Designing a small binder for a GIY-YIG nuclease

A tyrosine sits in the middle of a strand of our target, a bacterial GIY-YIG nuclease family protein, near a helical surface rich in hydrophobic side chains. The starting design, an 89-residue minibinder, is modelled with one of its own strands paired alongside that tyrosine and a helix resting on the neighboring surface.

Target sequence: MVPCSPSVRPVRLDCVHRCCDRVFQVSDKYYVYILRAIGDPDRTYMGLTTDVDRRIAEHNSGSQMHTKRYVPWELLTYVVFSEKRKATDFEKYLKSSSGRAFMKKRLL

Starting binder: DEEWLYIEVTLRIGGIEIIIGMNRRFPRRRRRRRRRRRRRIITAIIAIARAPFSLLMEENPGEEAEEEAEELVARVERQAERKLEEEEG

This is the structural model for those sequences.
Amino acid sequence: MVPCSPSVRPVRLDCVHRCCDRVFQVSDKYYVYILRAIGDPDRTYMGLTTDVDRRIAEHNSGSQMHTKRYVPWELLTYVVFSEKRKATDFEKYLKSSSGRAFMKKRLL
Amino acid sequence: DEEWLYIEVTLRIGGIEIIIGMNRRFPRRRRRRRRRRRRRIITAIIAIARAPFSLLMEENPGEEAEEEAEELVARVERQAERKLEEEEG
């Protein structure tokens, strides 16, 4: 979910090692995402989903046990993989001691 | 008032596509620091790209990912500079 604000100026950069323009054909996108509680900036949540917009809406609905206390949440960072194993490996890394340090240093 | 800086980068490395998006808010009063903040976000995106290589590399962890990340950083920086010049022109 991209926030809408009168002052927002999105910048999109395409960095390709080769000119492979096209999108995923048959596989879904696998999102590893990080949310921040708007009212408590030290509170973050990380998850994996195939539909990040739906999942954020679920968190913000107040129906999710682990996140309902700090609603509302905003999307800080997402990383999308075309292969599920890469997404799950990245999520697993971010939950490790070294991955949490990386996340705090680079992704927050 | 706050400004949003939204950056989305697509990385295509070895037939693998990774899309990285970041949203950051900052106080509007800091116009001159916009370039610095943009560079910090780009650096974080490149670090993310390197992290998957370190975790997923089979034979040469670290070295190959760092070389590719350095090439990507240079490419991203050139693209960002070009876009900044377009906005000023």

Every structure and binding outcome here comes from computation, and none from experiment. Each variant makes one substitution in the binder and is compared with the baseline, the best design up to that point.

1. Carrying E3K, the complex is predicted to be more stable than the starting one. Glu3, in the binder's first strand, only grazes the target's Ser7, and lysine finds no lasting partner. The binder shifts, losing backbone hydrogen bonds to the target's Val11 and packing on its Val8. These contacts do not explain the gain, but E3K joins the baseline.

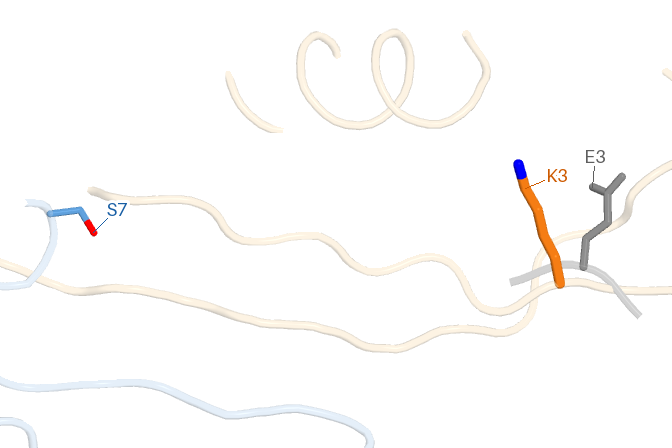
E3K near the target's Ser7, with the old side chain gray, the new one orange and target residues blue. Here and below, any dashes link polar atoms that lie close in one sampled model; a bond that most other predictions lack is treated as absent in the text.

2. With I48S, the binder's predicted hold loosens sharply. Ile48, in the binder's first helix, packs against the target's Leu107, whereas the serine variant has no reliable placement. A small polar side chain probably cannot replace isoleucine's fit against this greasy surface.

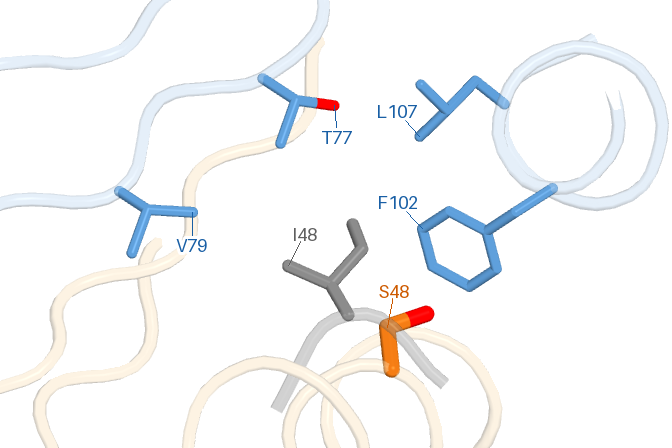
I48S, laid onto the baseline pose, with the target's Thr77, Val79, Phe102 and Leu107.

3. Predicted affinity falls steeply with A47K. The binder's Ala47 nestles against the target's Phe102 and Arg106, and with lysine the complex cannot be modelled with confidence. The likely problem is a long side chain where only a methyl group fits, perhaps worsened by positive charge near the arginine.

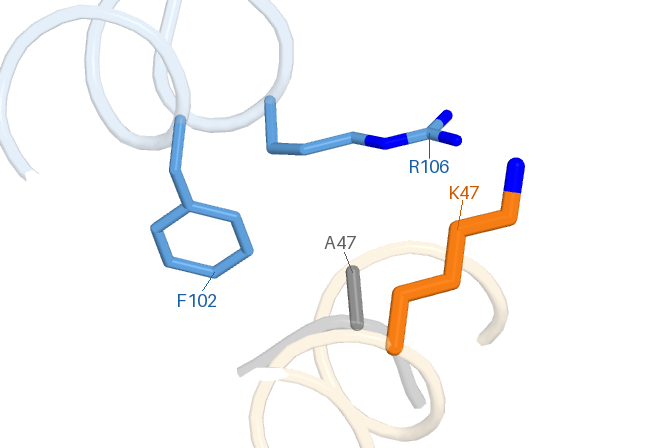
A47K, laid onto the baseline pose, with the target's Phe102 and Arg106.

4. Carrying G21Q, the modelled complex appears far less stable than the baseline. Gly21, in the binder's second strand, hydrogen-bonds backbone to backbone with the target's central tyrosine, Tyr78. Glutamine leaves no dependable binding arrangement, suggesting that this close pairing relies on glycine's small size or flexibility.

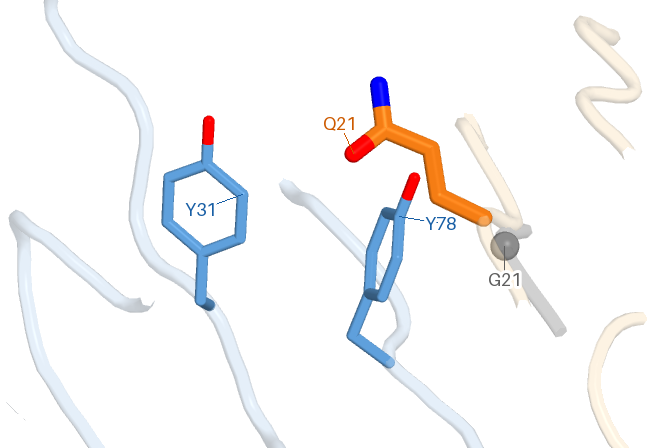
G21Q, laid onto the baseline pose, with the target's Tyr31 and Tyr78.

5. With I20Y, the expected grip becomes much weaker. The binder's Ile20 only brushes the target's Tyr78 and Val79, yet tyrosine leaves the binder's position uncertain. So light a contact explains little, though a bulky ring may disturb the paired strands.

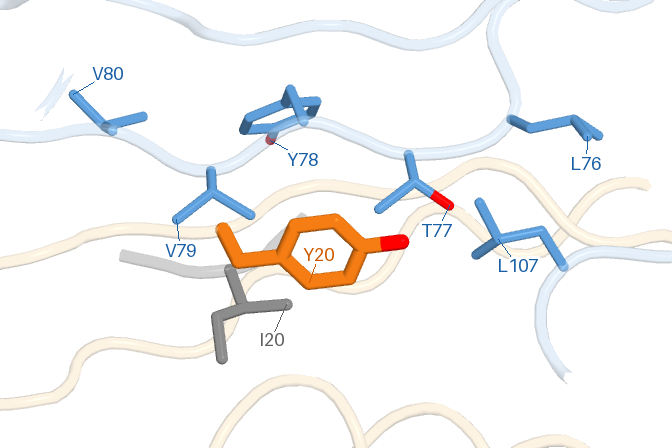
I20Y, laid onto the baseline pose, with the target's Leu76 through Val80 and Leu107.

6. Predicted affinity improves with I16E. Ile16, in the binder's second strand, hardly reaches the target's Lys86. As the binder shifts, glutamate packs against that lysine, forms a salt bridge with it and hydrogen-bonds to the target's Ser82. These gains apparently outweigh the like charge of the target's nearby Glu83. I16E is carried forward.

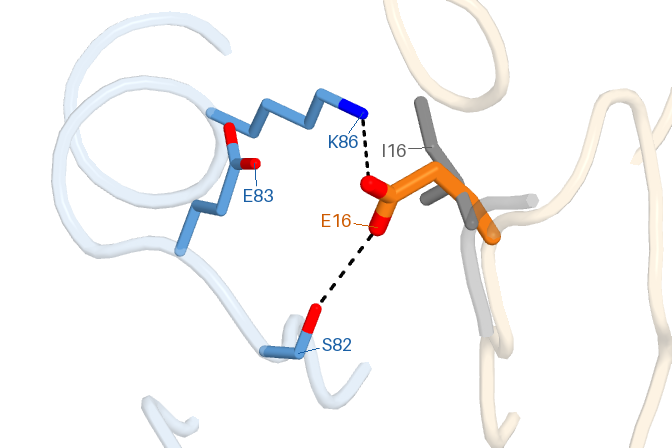
I16E with the target's Ser82, Glu83 and Lys86.

7. Carrying I19T, the complex is computed to be much less stable. The binder's Ile19 packs on the target's Val80 and pairs with its backbone. Threonine keeps both interactions, although the binder moves, so the contacts alone do not account for the loss. Isoleucine's larger, fully nonpolar surface may simply suit valine better.

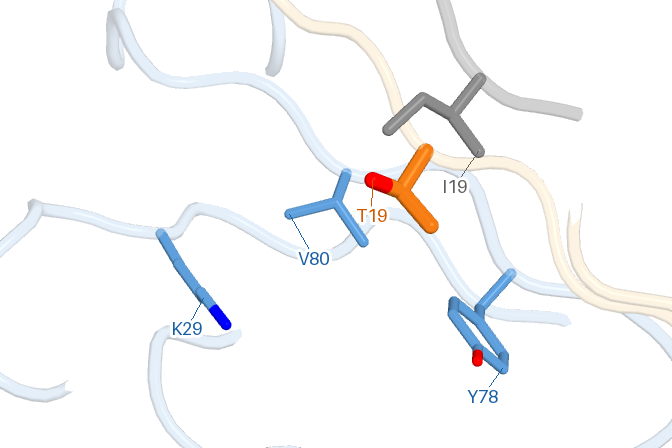
I19T with the target's Lys29, Tyr78 and Val80.

8. With A47L, the predicted hold slackens greatly. Alanine's packing on the target's Phe102 and Arg106 gives way to a complex with no trustworthy geometry. Since uncharged leucine fares as poorly as lysine, size is the likelier obstacle at this position.

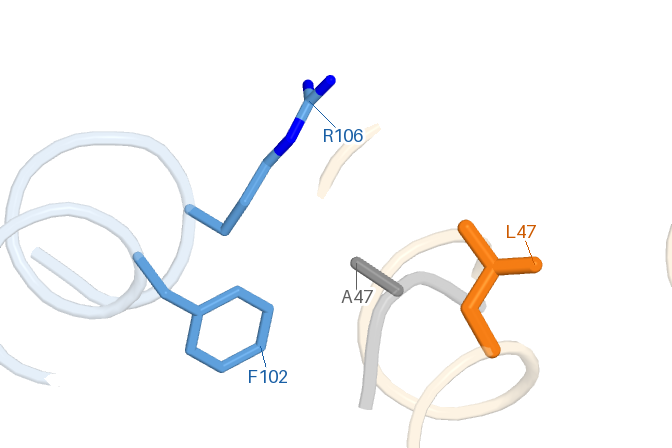
A47L, laid onto the baseline pose, with the target's Phe102 and Arg106.

9. Expected affinity drops far below the baseline with G21P. Glycine bonds to the backbone of the target's Tyr78, while the proline variant has no convincing placement. Proline is rigid and lacks an amide hydrogen, making it a poor strand partner. Together with the glutamine result, this points to a need for glycine.

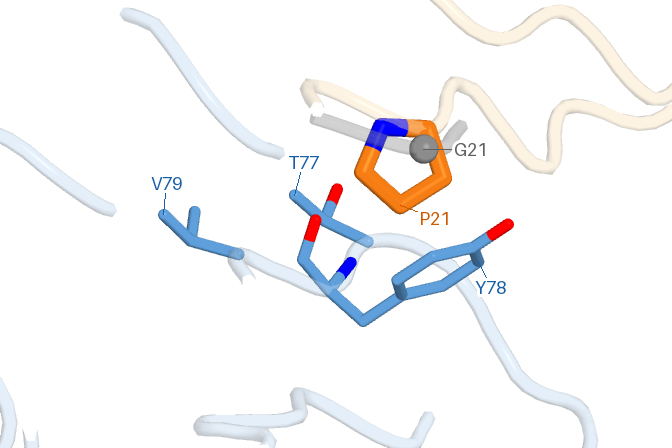
G21P, laid onto the baseline pose, with the target's Thr77, Tyr78 and Val79.

10. Carrying I48Y, the complex is predicted to lose much of its stability. The binder's Ile48 now packs on the target's Val79 and Leu107, but tyrosine lies against Phe90 and Phe102 instead. The binder shifts and gains contacts elsewhere, including a hydrogen bond from its Arg40 to the backbone of the target's Leu108, without making up the loss. With serine also disfavored, a medium aliphatic side chain seems the best fit.

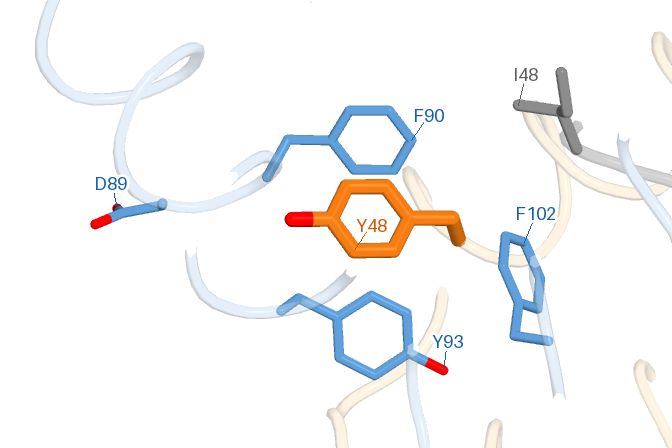
I48Y in the new pose, with the target's Asp89, Phe90, Tyr93 and Phe102.

11. With A44W, the modelled grip weakens drastically. Ala44, in the binder's first helix, lightly touches the target's Arg106 and Leu107. Tryptophan yields no well-defined complex, presumably because its double ring needs more room than this spot offers.

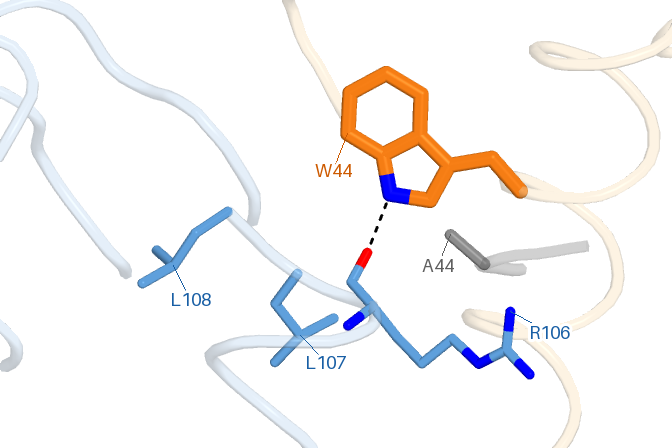
A44W with the target's Arg106, Leu107 and Leu108.

12. Predicted affinity declines steeply with N23S. The binder's Asn23 pairs through its backbone with the target's Leu76, while its side chain hydrogen-bonds to the backbone of Leu75. Serine keeps only the pairing, probably being too short for the second bond. The binder also shifts: its Tyr6 gains a hydrogen bond to the target's Tyr78, and its Ala47 leaves the target's Phe102.

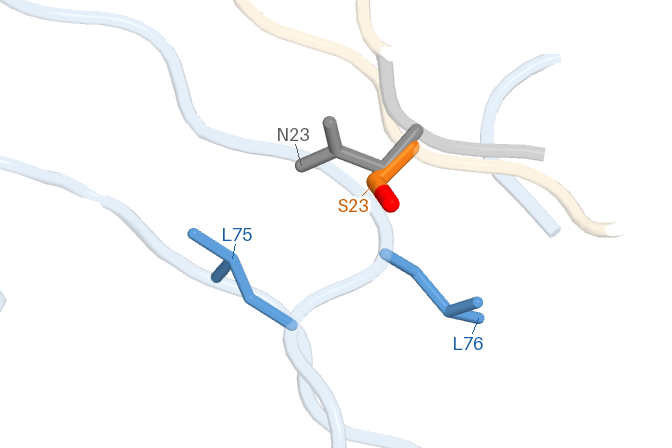
N23S with the target's Leu75 and Leu76.

13. Carrying M22A, the computed complex appears far less stable. The binder's Met22 makes only glancing contact with the target's Leu76 and Thr77, yet alanine leaves the binding arrangement unresolved. Those contacts hardly explain the result, and methionine may instead help support the binder's own fold.

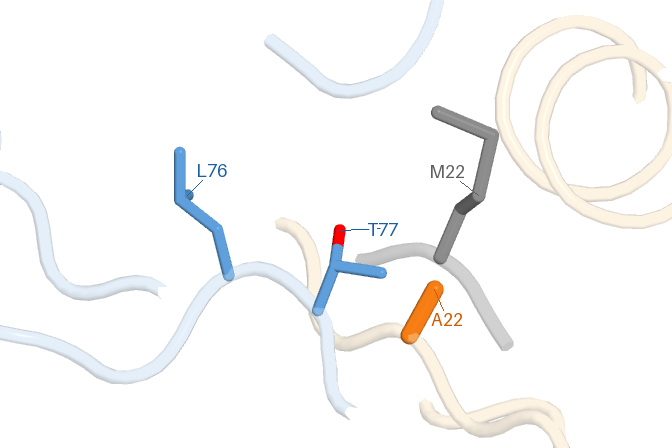
M22A with the target's Leu76 and Thr77.

14. With I19W, the hold is predicted to loosen severely. Isoleucine provides packing and backbone pairing at the target's Val80, and with tryptophan no credible docking emerges. Both a smaller and a larger residue now lose here, suggesting that shape matters as well as hydrophobicity.

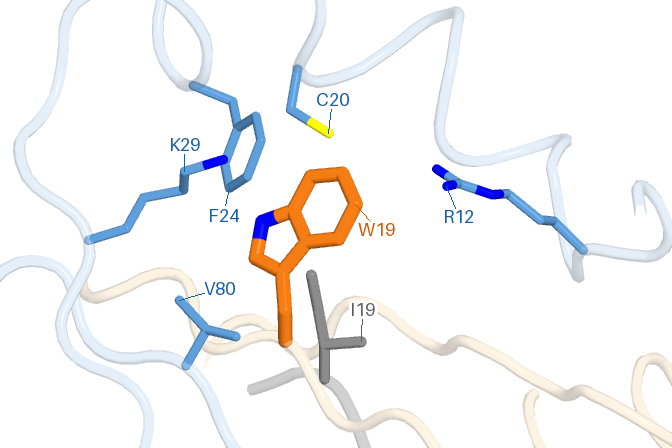
I19W with the target's Arg12, Cys20, Phe24, Lys29 and Val80.

15. Predicted affinity rises greatly with P52L. In the baseline, Pro52 of the binder's first helix has no persistent target contact. Leucine packs against the target's Phe81 and Phe90, while the binder shifts and its Ile48 leaves the target's Val79. Covering two aromatic rings is a plausible source of the gain, and removing proline may also steady the helix. P52L enters the baseline.

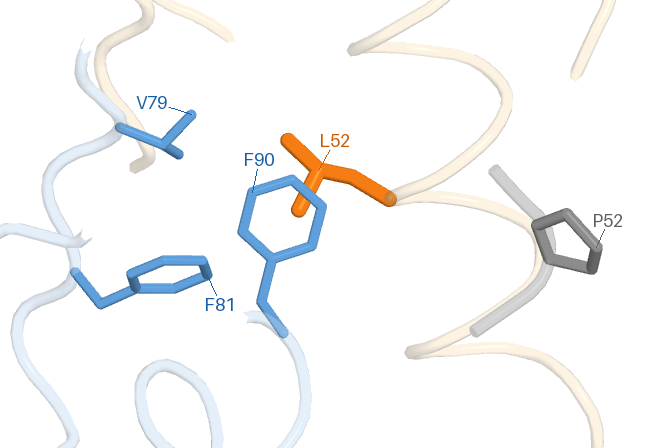
P52L in the new pose, with the target's Val79, Phe81 and Phe90.

16. Carrying I19P, the complex is expected to be much less stable. Proline loses isoleucine's backbone bond to the target's Val80 and scarcely touches that residue. The shifted binder also loses packing on the target's Tyr78, Phe81 and Lys86, despite a new salt bridge from its Arg25 to the target's Glu74. Isoleucine's strand-friendly shape again seems hard to replace.

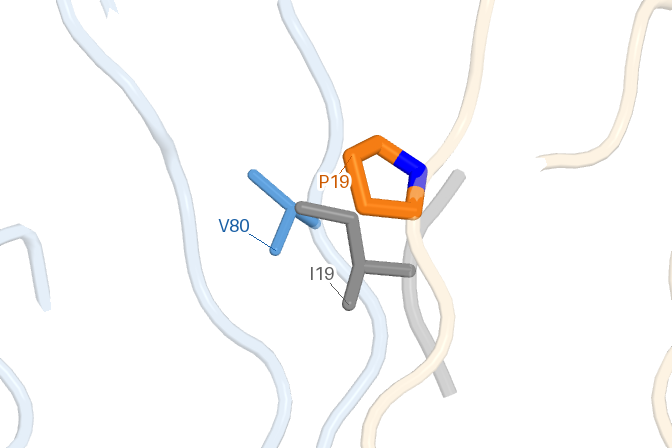
I19P with the target's Val80.

17. With E8R, the predicted hold is essentially unchanged. Glu8, in the binder's first strand, packs on and hydrogen-bonds to the target's Tyr78, whereas arginine merely skims that residue and Cys15. The lost bond apparently contributes little overall. The baseline keeps glutamate.

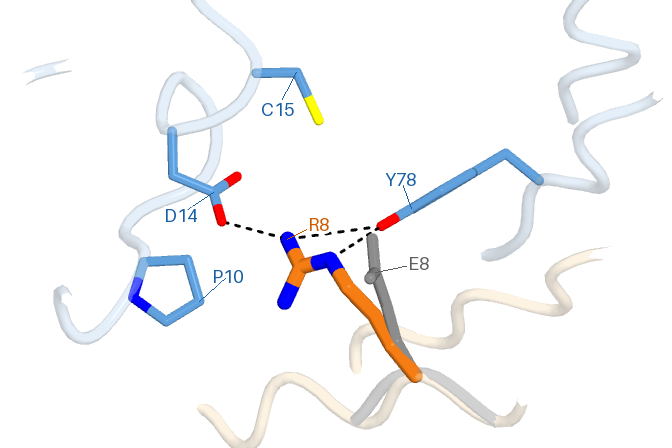
E8R in the new pose, with the target's Pro10, Asp14, Cys15 and Tyr78.

18. Computed affinity declines with R24Y. The binder's Arg24 packs on the target's Leu76 and hydrogen-bonds to both its backbone and Thr77. Tyrosine holds no consistent contact, probably because a stiff ring cannot match arginine's flexible reach and multiple hydrogen bond donors.

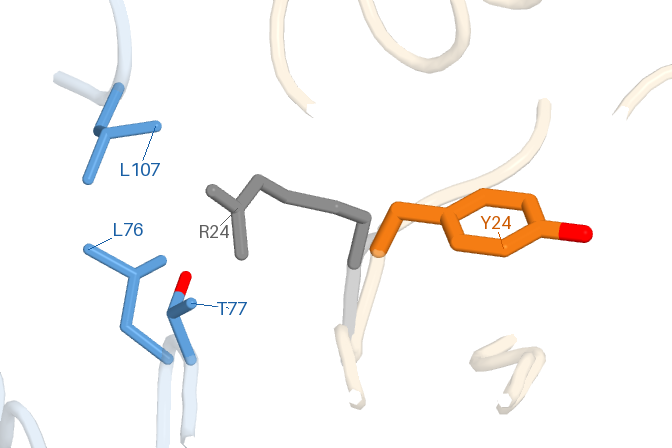
R24Y with the target's Leu76, Thr77 and Leu107.

19. Carrying L55K, the modelled complex appears less stable than the baseline. Leu55, in the binder's first helix, packs against the target's Asp89 and Phe90. Lysine lies on the target's Tyr93 instead and forms no salt bridge with the aspartate. Nonpolar cover for the phenylalanine seems the more useful role here.

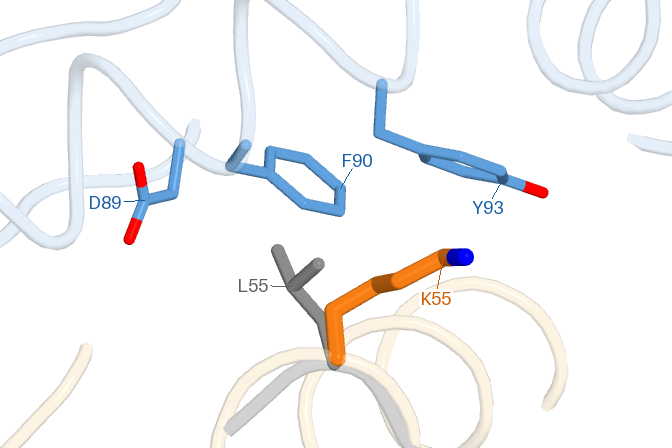
L55K with the target's Asp89, Phe90 and Tyr93.

The best design is variant 15, which combines E3K, I16E and P52L. It is predicted to bind far better than the starting design, and its interface is modelled with confidence.

Final binder: DEKWLYIEVTLRIGGEEIIIGMNRRFPRRRRRRRRRRRRRIITAIIAIARALFSLLMEENPGEEAEEEAEELVARVERQAERKLEEEEG

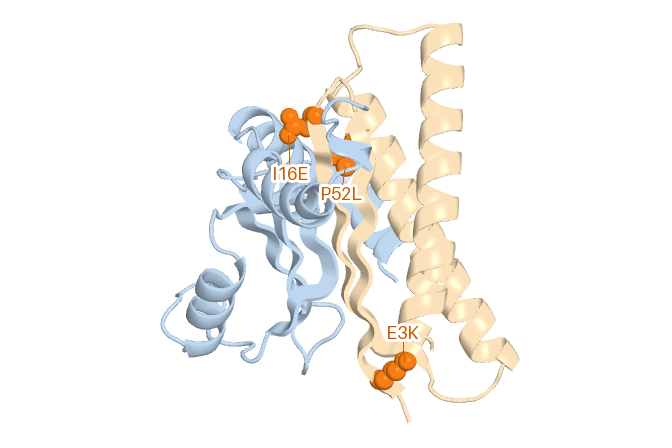
The final complex, with the target pale blue, the binder pale orange and the substituted side chains as orange spheres.

The predictions favor a binder that pairs a strand with the target's Leu76, Tyr78 and Val80. Along that binder strand, they prefer isoleucine at 19 and 20, glycine at 21 and methionine at 22. Asn23 and Arg24 add side-chain hydrogen bonds to the stretch from the target's Leu75 to Thr77, and glutamate at binder position 16 suits the target's Ser82 and Lys86.

On the binder's helix, the models favor leucine at 52 and 55 to cover the target's Phe81 and Phe90, isoleucine at 48, and alanine at 44 and 47, near the target's Arg106. They argue against proline in the pairing strand, extra bulk at the glycine and alanine positions, and polar replacements for the hydrophobic residues at 19, 48 and 55.